# Shaping a nanobody against a putative pre-16S rRNA nuclease

The target is a putative pre-16S rRNA nuclease from Eubacteriales: MKIMSVDYGDARTGIAFCDKNEILATAFATINESYQPKLIEKIKEIISSQNPEMIVIGLPRNMDGSYGFRCEKCKQLGEELKKEIDIPVEYEDERLTTVIAHDILSNNNVKGKKRKANVDAVSAVVILQSFIDKRKSN

The starting nanobody, numbered sequentially along its chain: QVQLVESGGGLVQAGGSLRLSCAASGSLENILYMGWYRQAPGKQRELVAAIFRGGLTIYADSVKGRFTLSRDNAKNTVYLQMNSLKPEDTAVYYCNVAAERRYWGQGTQVTVSS

Backbone model:
Amino acid sequence: MKIMSVDYGDARTGIAFCDKNEILATAFATINESYQPKLIEKIKEIISSQNPEMIVIGLPRNMDGSYGFRCEKCKQLGEELKKEIDIPVEYEDERLTTVIAHDILSNNNVKGKKRKANVDAVSAVVILQSFIDKRKSN
Amino acid sequence: QVQLVESGGGLVQAGGSLRLSCAASGSLENILYMGWYRQAPGKQRELVAAIFRGGLTIYADSVKGRFTLSRDNAKNTVYLQMNSLKPEDTAVYYCNVAAERRYWGQGTQVTVSS
């Protein structure tokens, strides 16, 4: 399947895609939008132009592995998106991917300057790669 | 459980090269990614490079273009080719495997002299 991943953030949301063979996830875009209804409209525009067959939304964990406030906001986004599109929306638990995504962001630019890592959509790529790799194991 | 065997560290002059290897054994069916972290004296451990089962490879910005991570799928072994080494690359390098949990090697010292 051509699958689109969404890493929802308060100010920036990362988007990644894989091809129909589900081999490699690649960064597509970062959406700069803090207002959820407008974010949903921008996500719908990408869906219309890129024609994914499935949406995957990451469910982040705190560094201690627990679910938190950000997980609830990601679920809310996903449930609102389901009302407006006709392709499947799935959730990816980020237990291990949250750790490596955080490590990437900490190394590269998260300390007070957020330019490059946010543009690269790193978390969305990691989420999608984890999801498609799991599908091939089973 | 997963067991990791690291090799290839040592002392090298600045501008030189080293190749690290990490062989994984045990229950390997659910490996998500394999890679390398490093820890310099007085610093926190940081990601160097990781490779996902599907082939996605991620590098820290500080090593991008100088280090190359590769995997031998038949042997469940990853290699870190480190070129153009700098004194700032001096650290203990730890192999890391993520499966049902994160597994770590014992660490191998890399020392880059000026």
């Amino acid at each position: 399947m051509k699958i689109m991943s969404v890493d929802y953030g308060d100010a920036r949301t990362g988007i990644a895609f894989c091809d129909k063979n589900e081999i490699l996830a690649t960064a597509f875009a970062t959406i700069n939008e803090s207002y959820q209804p407008k974010l949903i409209e921008k996500i719908k525009e990408i869906i219309s132009s890129q024609n994914p067959e499935m949406i995957v939304i990451g469910l982040p964990r705190n560094m201690d592995g627990s679910y938190g406030f950000r997980c609830e906001k990601c679920k809310q986004l996903g449930e609102e998106l389901k009302k407006e599109i006709d392709i499947p929306v799935e959730y990816e638990d980020e237990r291990l991917t949250t750790v490596i995504a955080h490590d990437i962001l900490s190394n590269n630019n998260v300390k007070g300057k957020k330019r490059k890592a946010n543009v690269d959509a790193v978390s969305a790529v990691v989420i999608l790669q984890s999801f498609i790799d799991k599908r091939k194991s089973n | 459980q997963v067991q990791l065997v690291e090799s290839g560290g040592g002392l090298v002059q600045a501008g030189g090269s080293l190749r690290l290897s990490c062989a994984a054994s045990g229950s390997l069916e659910n490996i998500l990614y394999m890679g390398w972290y490093r820890q310099a004296p007085g610093k926190q451990r940081e990601l160097v490079a990781a490779i996902f089962r599907g082939g996605l490879t991620i590098y820290a910005d500080s090593v991008k273009g100088r280090f190359t991570l590769s995997r031998d799928n038949a042997k469940n072994t990853v290699y870190l080719q480190m070129n153009s080494l700098k004194p700032e690359d001096t650290a203990v390098y730890y192999c890391n495997v993520a499966a049902e949990r994160r597994y770590w090697g014992q660490g191998t010292q890399v020392t880059v002299s000026s």

All structures and binding outcomes here are computed predictions, and none has been checked by experiment.

## 1. I31V/F52M/I58F

Suppose the nanobody receives I31V/F52M/I58F. What happens to binding? Predicted binding increases, and this variant becomes the running best.

The starting design has no reliable docked position. Now, in CDR2, M52 rests against the target's V126, Q129 and S130, while F58 covers its I104 and V126. V31, in CDR1, makes no lasting contact. Burying greasy helix side chains plausibly settles the complex, though the three changes share the credit.

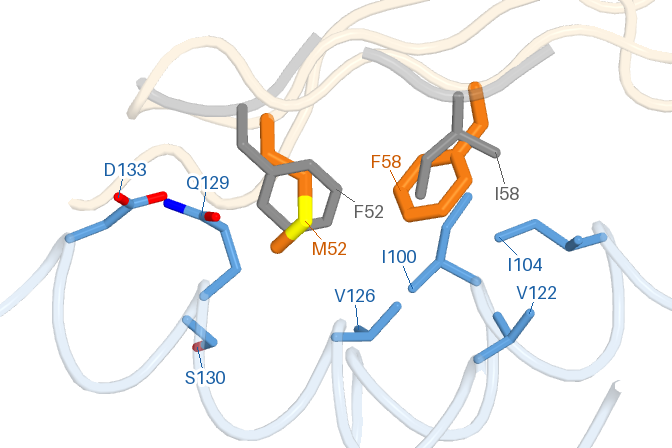
F52M and I58F near target I104, V126, Q129 and S130, with old side chains gray, new ones orange and target residues blue. Dashes in these pictures mark polar contacts in a single prediction; the text goes by what most predictions agree on, which may be fewer bonds.

## 2. N30W/L32N/R101E

Which direction does binding move with N30W/L32N/R101E? Upward, in the prediction, so all three are carried forward.

In CDR1, N30 had no stable partner, whereas W30 lies against target D133, K134 and S137. N32 trades leucine's packing against target L96, T97 and S130 for a hydrogen bond to S130. In CDR3, E101 grazes target R95 and L96, where arginine made no lasting contact. Together they outweigh a lost hydrogen bond from binder R53 to target S137.

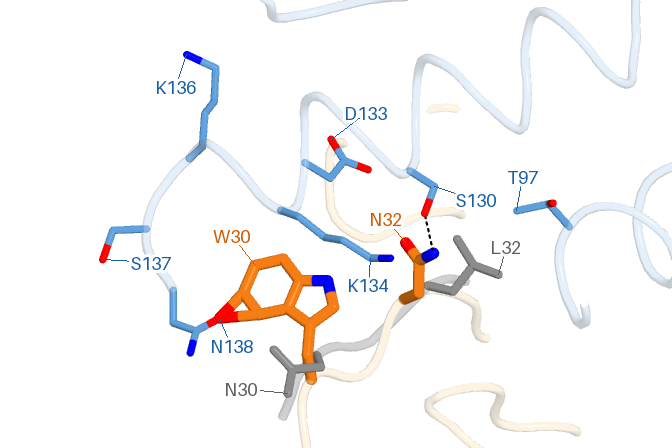
L32N and N30W beside target T97, S130, D133, K134 and S137.

## 3. Y33F

Relative to the running best, would Y33F be expected to raise or lower binding? Raise it, and by a lot. F33 is kept.

This CDR1 ring still presses on target I100 and V126 but no longer on T97. Only a hydroxyl is removed, which suggests that a polar group is costly beside these hydrophobic residues.

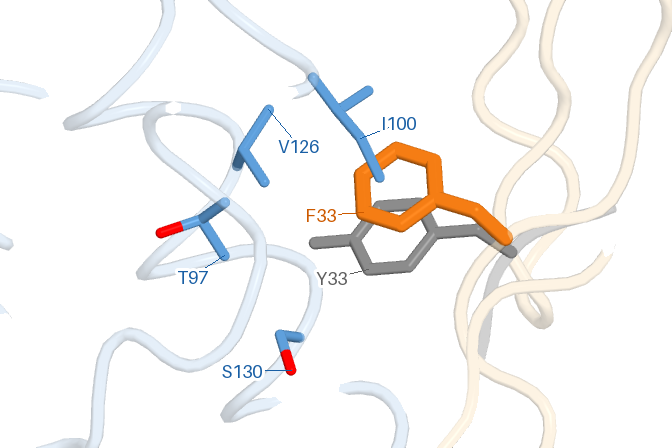
Y33F among target T97, I100, V126 and S130.

## 4. R53W/G54A/F58V

What verdict describes the predicted effect of R53W/G54A/F58V on binding? Decline. It is large, and the changes are discarded.

The nanobody no longer docks convincingly. Previously, its R53 brushed target D133 and S137, G54's backbone hydrogen-bonded to D133, and F58 covered I104 and V126. Alanine may strain a loop shape that glycine allows, and valine has little reach, but the causes cannot be separated.

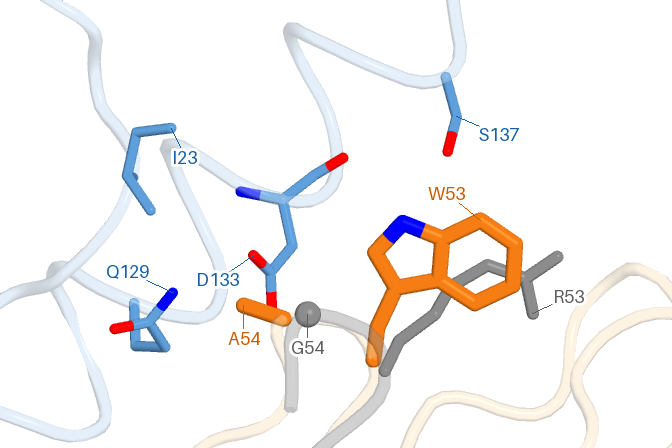
R53W and G54A near target D133 and S137, with the variant laid onto the earlier design's pose.

## 5. M52L

What happens to binding if we introduce M52L? Predicted binding decreases sharply, so M52 stays.

Methionine fitted against target V126, Q129 and S130; with leucine, no dependable complex emerges. Both are hydrophobic, so shape probably matters: a slender, flexible chain may fit where a branched one cannot.

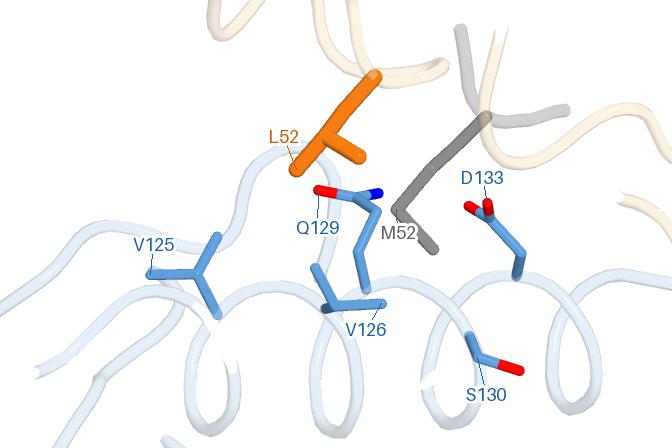
M52L beside target V126, Q129 and S130.

## 6. L28I/E29S/E100D

Which way does binding move with L28I/E29S/E100D? Nowhere much; the prediction stays about flat and the running best stands.

CDR1 positions 28 and 29 have no lasting hold on the target before or after. In CDR3, a glancing contact with target R95 becomes a backbone hydrogen bond, and binder W30 gains a hydrogen bond to target S137. New bonds do not always improve a design.

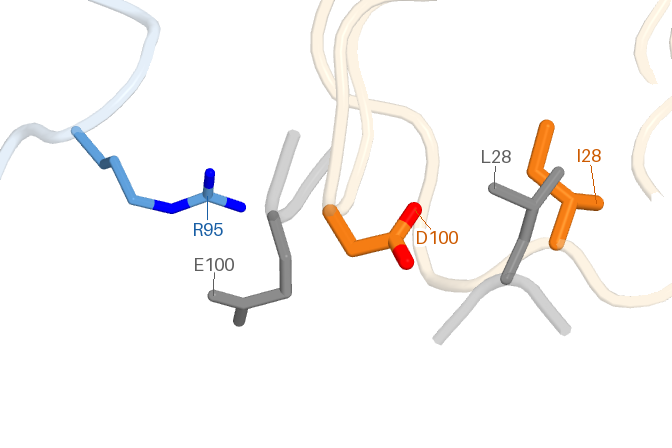
E100D and L28I, shown with target R95.

## 7. E100D

Would E100D alone be expected to raise or lower binding? Neither; it would likely leave binding about unchanged, and it is not adopted here.

The backbone hydrogen bond to target R95 again replaces a light touch. This position seems to accept either acidic side chain.

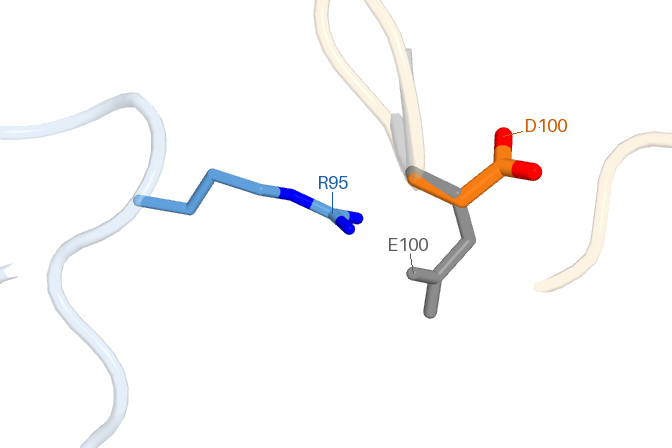
E100D next to target R95.

## 8. F33A/F58Y/E100D

What is the modelled consequence of F33A/F58Y/E100D for binding? Decline. The drop is steep, and the variant is set aside.

No credible binding position survives. E100D was harmless alone, so suspicion falls on the binder's rings. Alanine removes the one against target I100 and V126, while tyrosine adds a hydroxyl to the one against I104 and V126. Either could disrupt this hydrophobic patch.

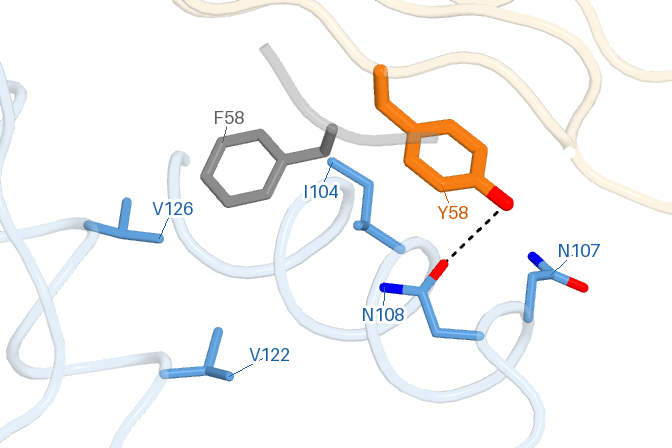
F58Y near target I104, V122 and V126.

## 9. F58Y/A98V/E100Q

Say we introduce F58Y/A98V/E100Q. What happens to binding? Predicted binding decreases greatly, and nothing is kept.

Docking is again uncertain. In CDR3, A98 had skimmed target L96 and I100, and E100 had skimmed R95. F58Y recurs from variant 8, hinting that its hydroxyl is unwelcome near target I104 and V126, although neither variant isolates it.

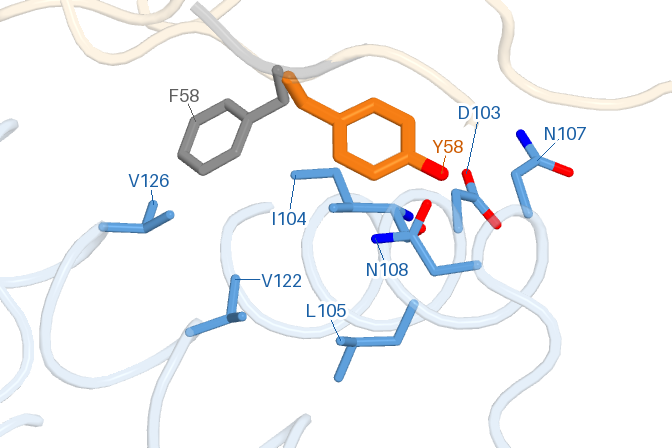
F58Y near target I104 and V126, with the variant laid onto the earlier design's pose.

## 10. N32S/G54F/F58D

In which direction does N32S/G54F/F58D move binding? Far downward, by prediction, leaving the running best in place.

The model cannot place this variant reliably. Serine may not reach target S130 as N32 did, phenylalanine may crowd the backbone bond to target D133, and aspartate brings charge to the greasy I104 and V126. Any of these could contribute.

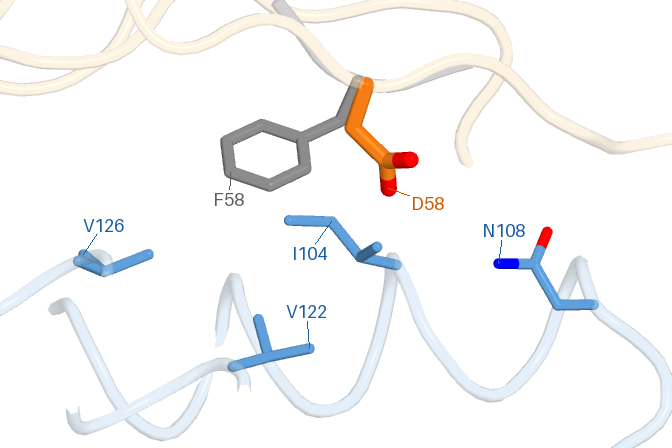
F58D near target I104 and V126, with the variant laid onto the earlier design's pose.

## 11. R53G/G54S/Y59L

Is R53G/G54S/Y59L expected to raise or lower binding? Lower it, heavily, so these CDR2 changes are dropped.

No trustworthy complex forms. Binder R53 had only grazed target D133 and S137, and Y59 only N108, whereas G54 bonded to D133. Every variant replacing this glycine has lost its docking, though always with other changes present. The loop's shape may be at stake.

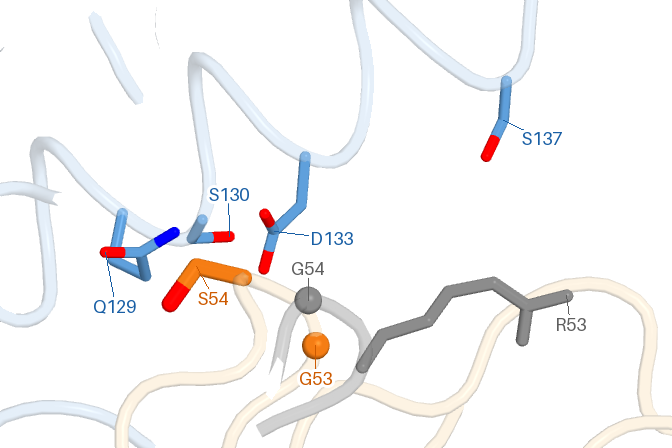
G54S and R53G near target D133 and S137, with the variant laid onto the earlier design's pose.

## 12. E29S/A98V/E100D

Which verdict sums up the predicted binding effect of E29S/A98V/E100D? Improvement. This becomes the running best.

V98 sits firmly against target L96 and I100, which alanine only skimmed. S29 still has no stable partner, D100 brushes target R95 and now L96, and binder W30 gains a hydrogen bond to target S137. Fuller hydrophobic packing is a plausible reason, since E29S and E100D appeared in neutral variant 6. Still, A98V is never tested alone, and it did not rescue variant 9.

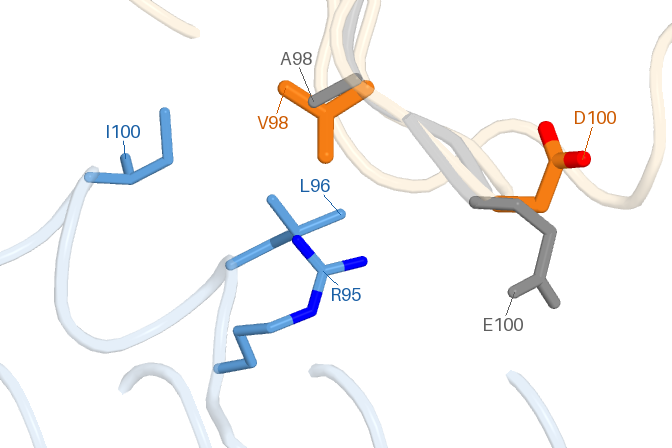
A98V and E100D beside target R95, L96 and I100.

## 13. N96S/E101D/R102Y

What happens to binding once N96S/E101D/R102Y enters CDR3? Predicted binding decreases, and the variant is not kept.

Two salt bridges disappear: binder E101 to target R95, and binder R102 to target D103. The shorter D101 merely brushes target L96. Y102 hydrogen-bonds to the target backbone at L96 and I100 and leans on L96 and V99, apparently without compensating. Binder position 96 also loses its faint contact with target I100, and V98 stops packing there.

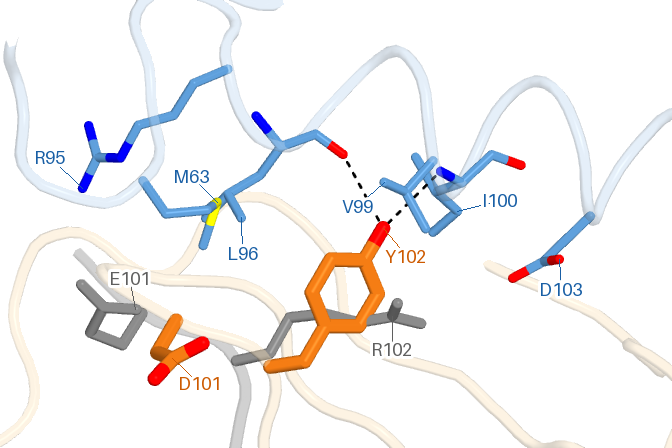
R102Y and E101D near target R95, L96, V99, I100 and D103.

## 14. N32R

Where does N32R move binding? Steeply downward in the model, so N32 remains.

The hydrogen bond to target S130 gives way to a positive charge near the target's positive K134. Binder F33 and F58 both lose contact with target V126, suggesting that repulsion or bulk shifts the wider interface.

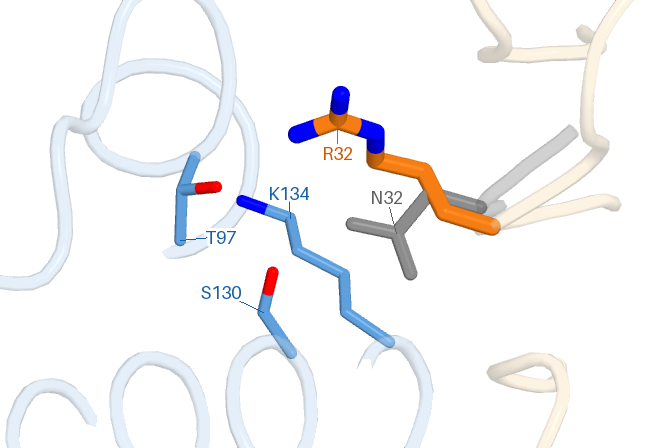
N32R among target T97, S130 and K134.

## 15. R53N/L56F/F58L

Compared with the running best, should R53N/L56F/F58L raise or lower binding? Lower it substantially, the prediction says, and the changes are rejected.

The docking becomes unreliable. In CDR2, R53 had lightly touched target D133 and S137, L56 had rested on Q129, and F58 had spanned I104 and V126. Added bulk at 56 or a missing ring at 58 could be responsible.

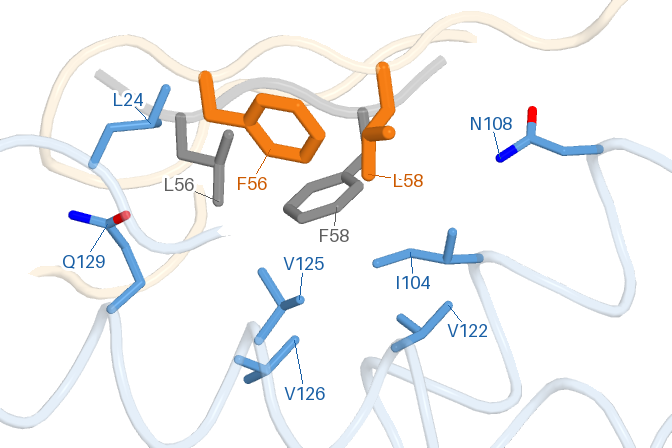
L56F and F58L near target I104, V126 and Q129.

## 16. F58L

What verdict captures the expected effect of F58L alone on binding? Decline. It is severe, and F58 stays.

Leucine keeps target I104 but loses V126, and framework residue D61 parts from target N108. Phenylalanine's broad, nonpolar ring appears necessary to span the patch, consistent with every other replacement tried.

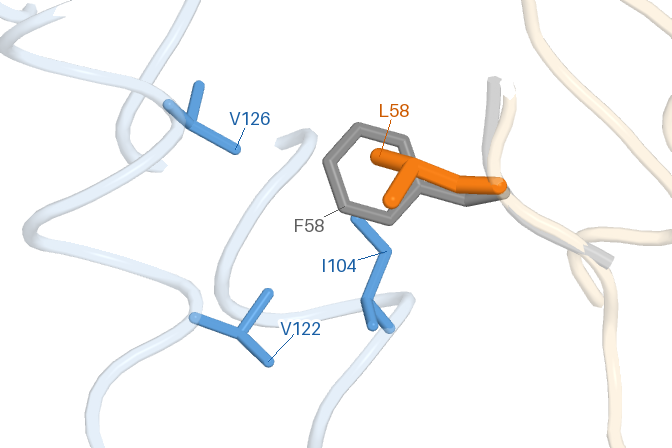
F58L beside target I104, V122 and V126.

## 17. W30M

Suppose we introduce W30M. What happens to binding? Predicted binding decreases greatly, so W30 is retained.

Methionine still lies against target D133, K134 and S137 but loses the hydrogen bond to S137. Gaining that bond did little in variant 6, so tryptophan's broad, rigid surface probably matters too.

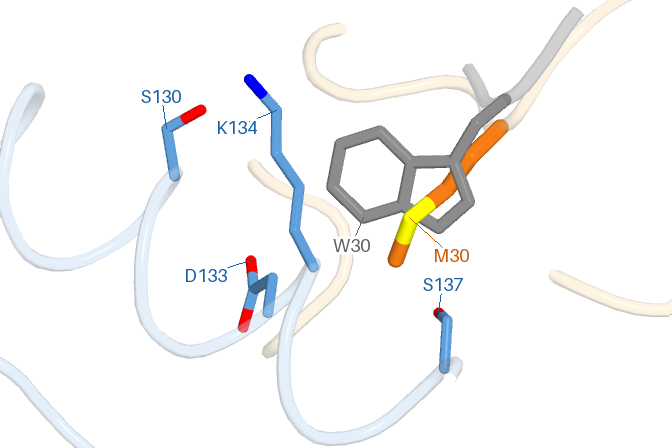
W30M beside target D133, K134 and S137.

## What this target wants

The best design is variant 12, which also carries the changes from variants 1, 2 and 3. It docks confidently and is predicted to bind far better than the start: QVQLVESGGGLVQAGGSLRLSCAASGSLSWVNFMGWYRQAPGKQRELVAAIMRGGLTFYADSVKGRFTLSRDNAKNTVYLQMNSLKPEDTAVYYCNVVADERYWGQGTQVTVSS

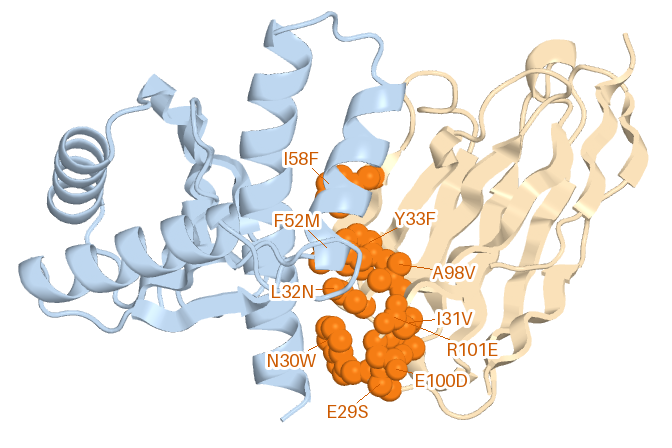
The final complex, with target pale blue, binder pale orange and side chains that differ from the start as orange spheres.

The predictions favor close-fitting nonpolar side chains on the target's helices: binder F33 against I100 and V126, F58 across I104 and V126, and flexible M52 along V126, Q129 and S130. Binder V98 adds packing on target L96 and I100, and L56 on Q129.

Around this core, they favor a large W30 against target D133, K134 and S137, a compact, neutral N32 bonding to S130, and G54 with its backbone bonded to D133. Binder E101 and R102 supply opposite charges for target R95 and D103. The framework contributes too, with Y37, L47, A60 and D61 lining target D103, I104, N107 and N108.

The predictions argue against a hydroxyl at binder position 33, leucine at 52, methionine at 30, a smaller or more polar residue at 58, and positive charge at 32 near target K134. Less certainly, they also discourage replacing G54 or giving up the salt bridges.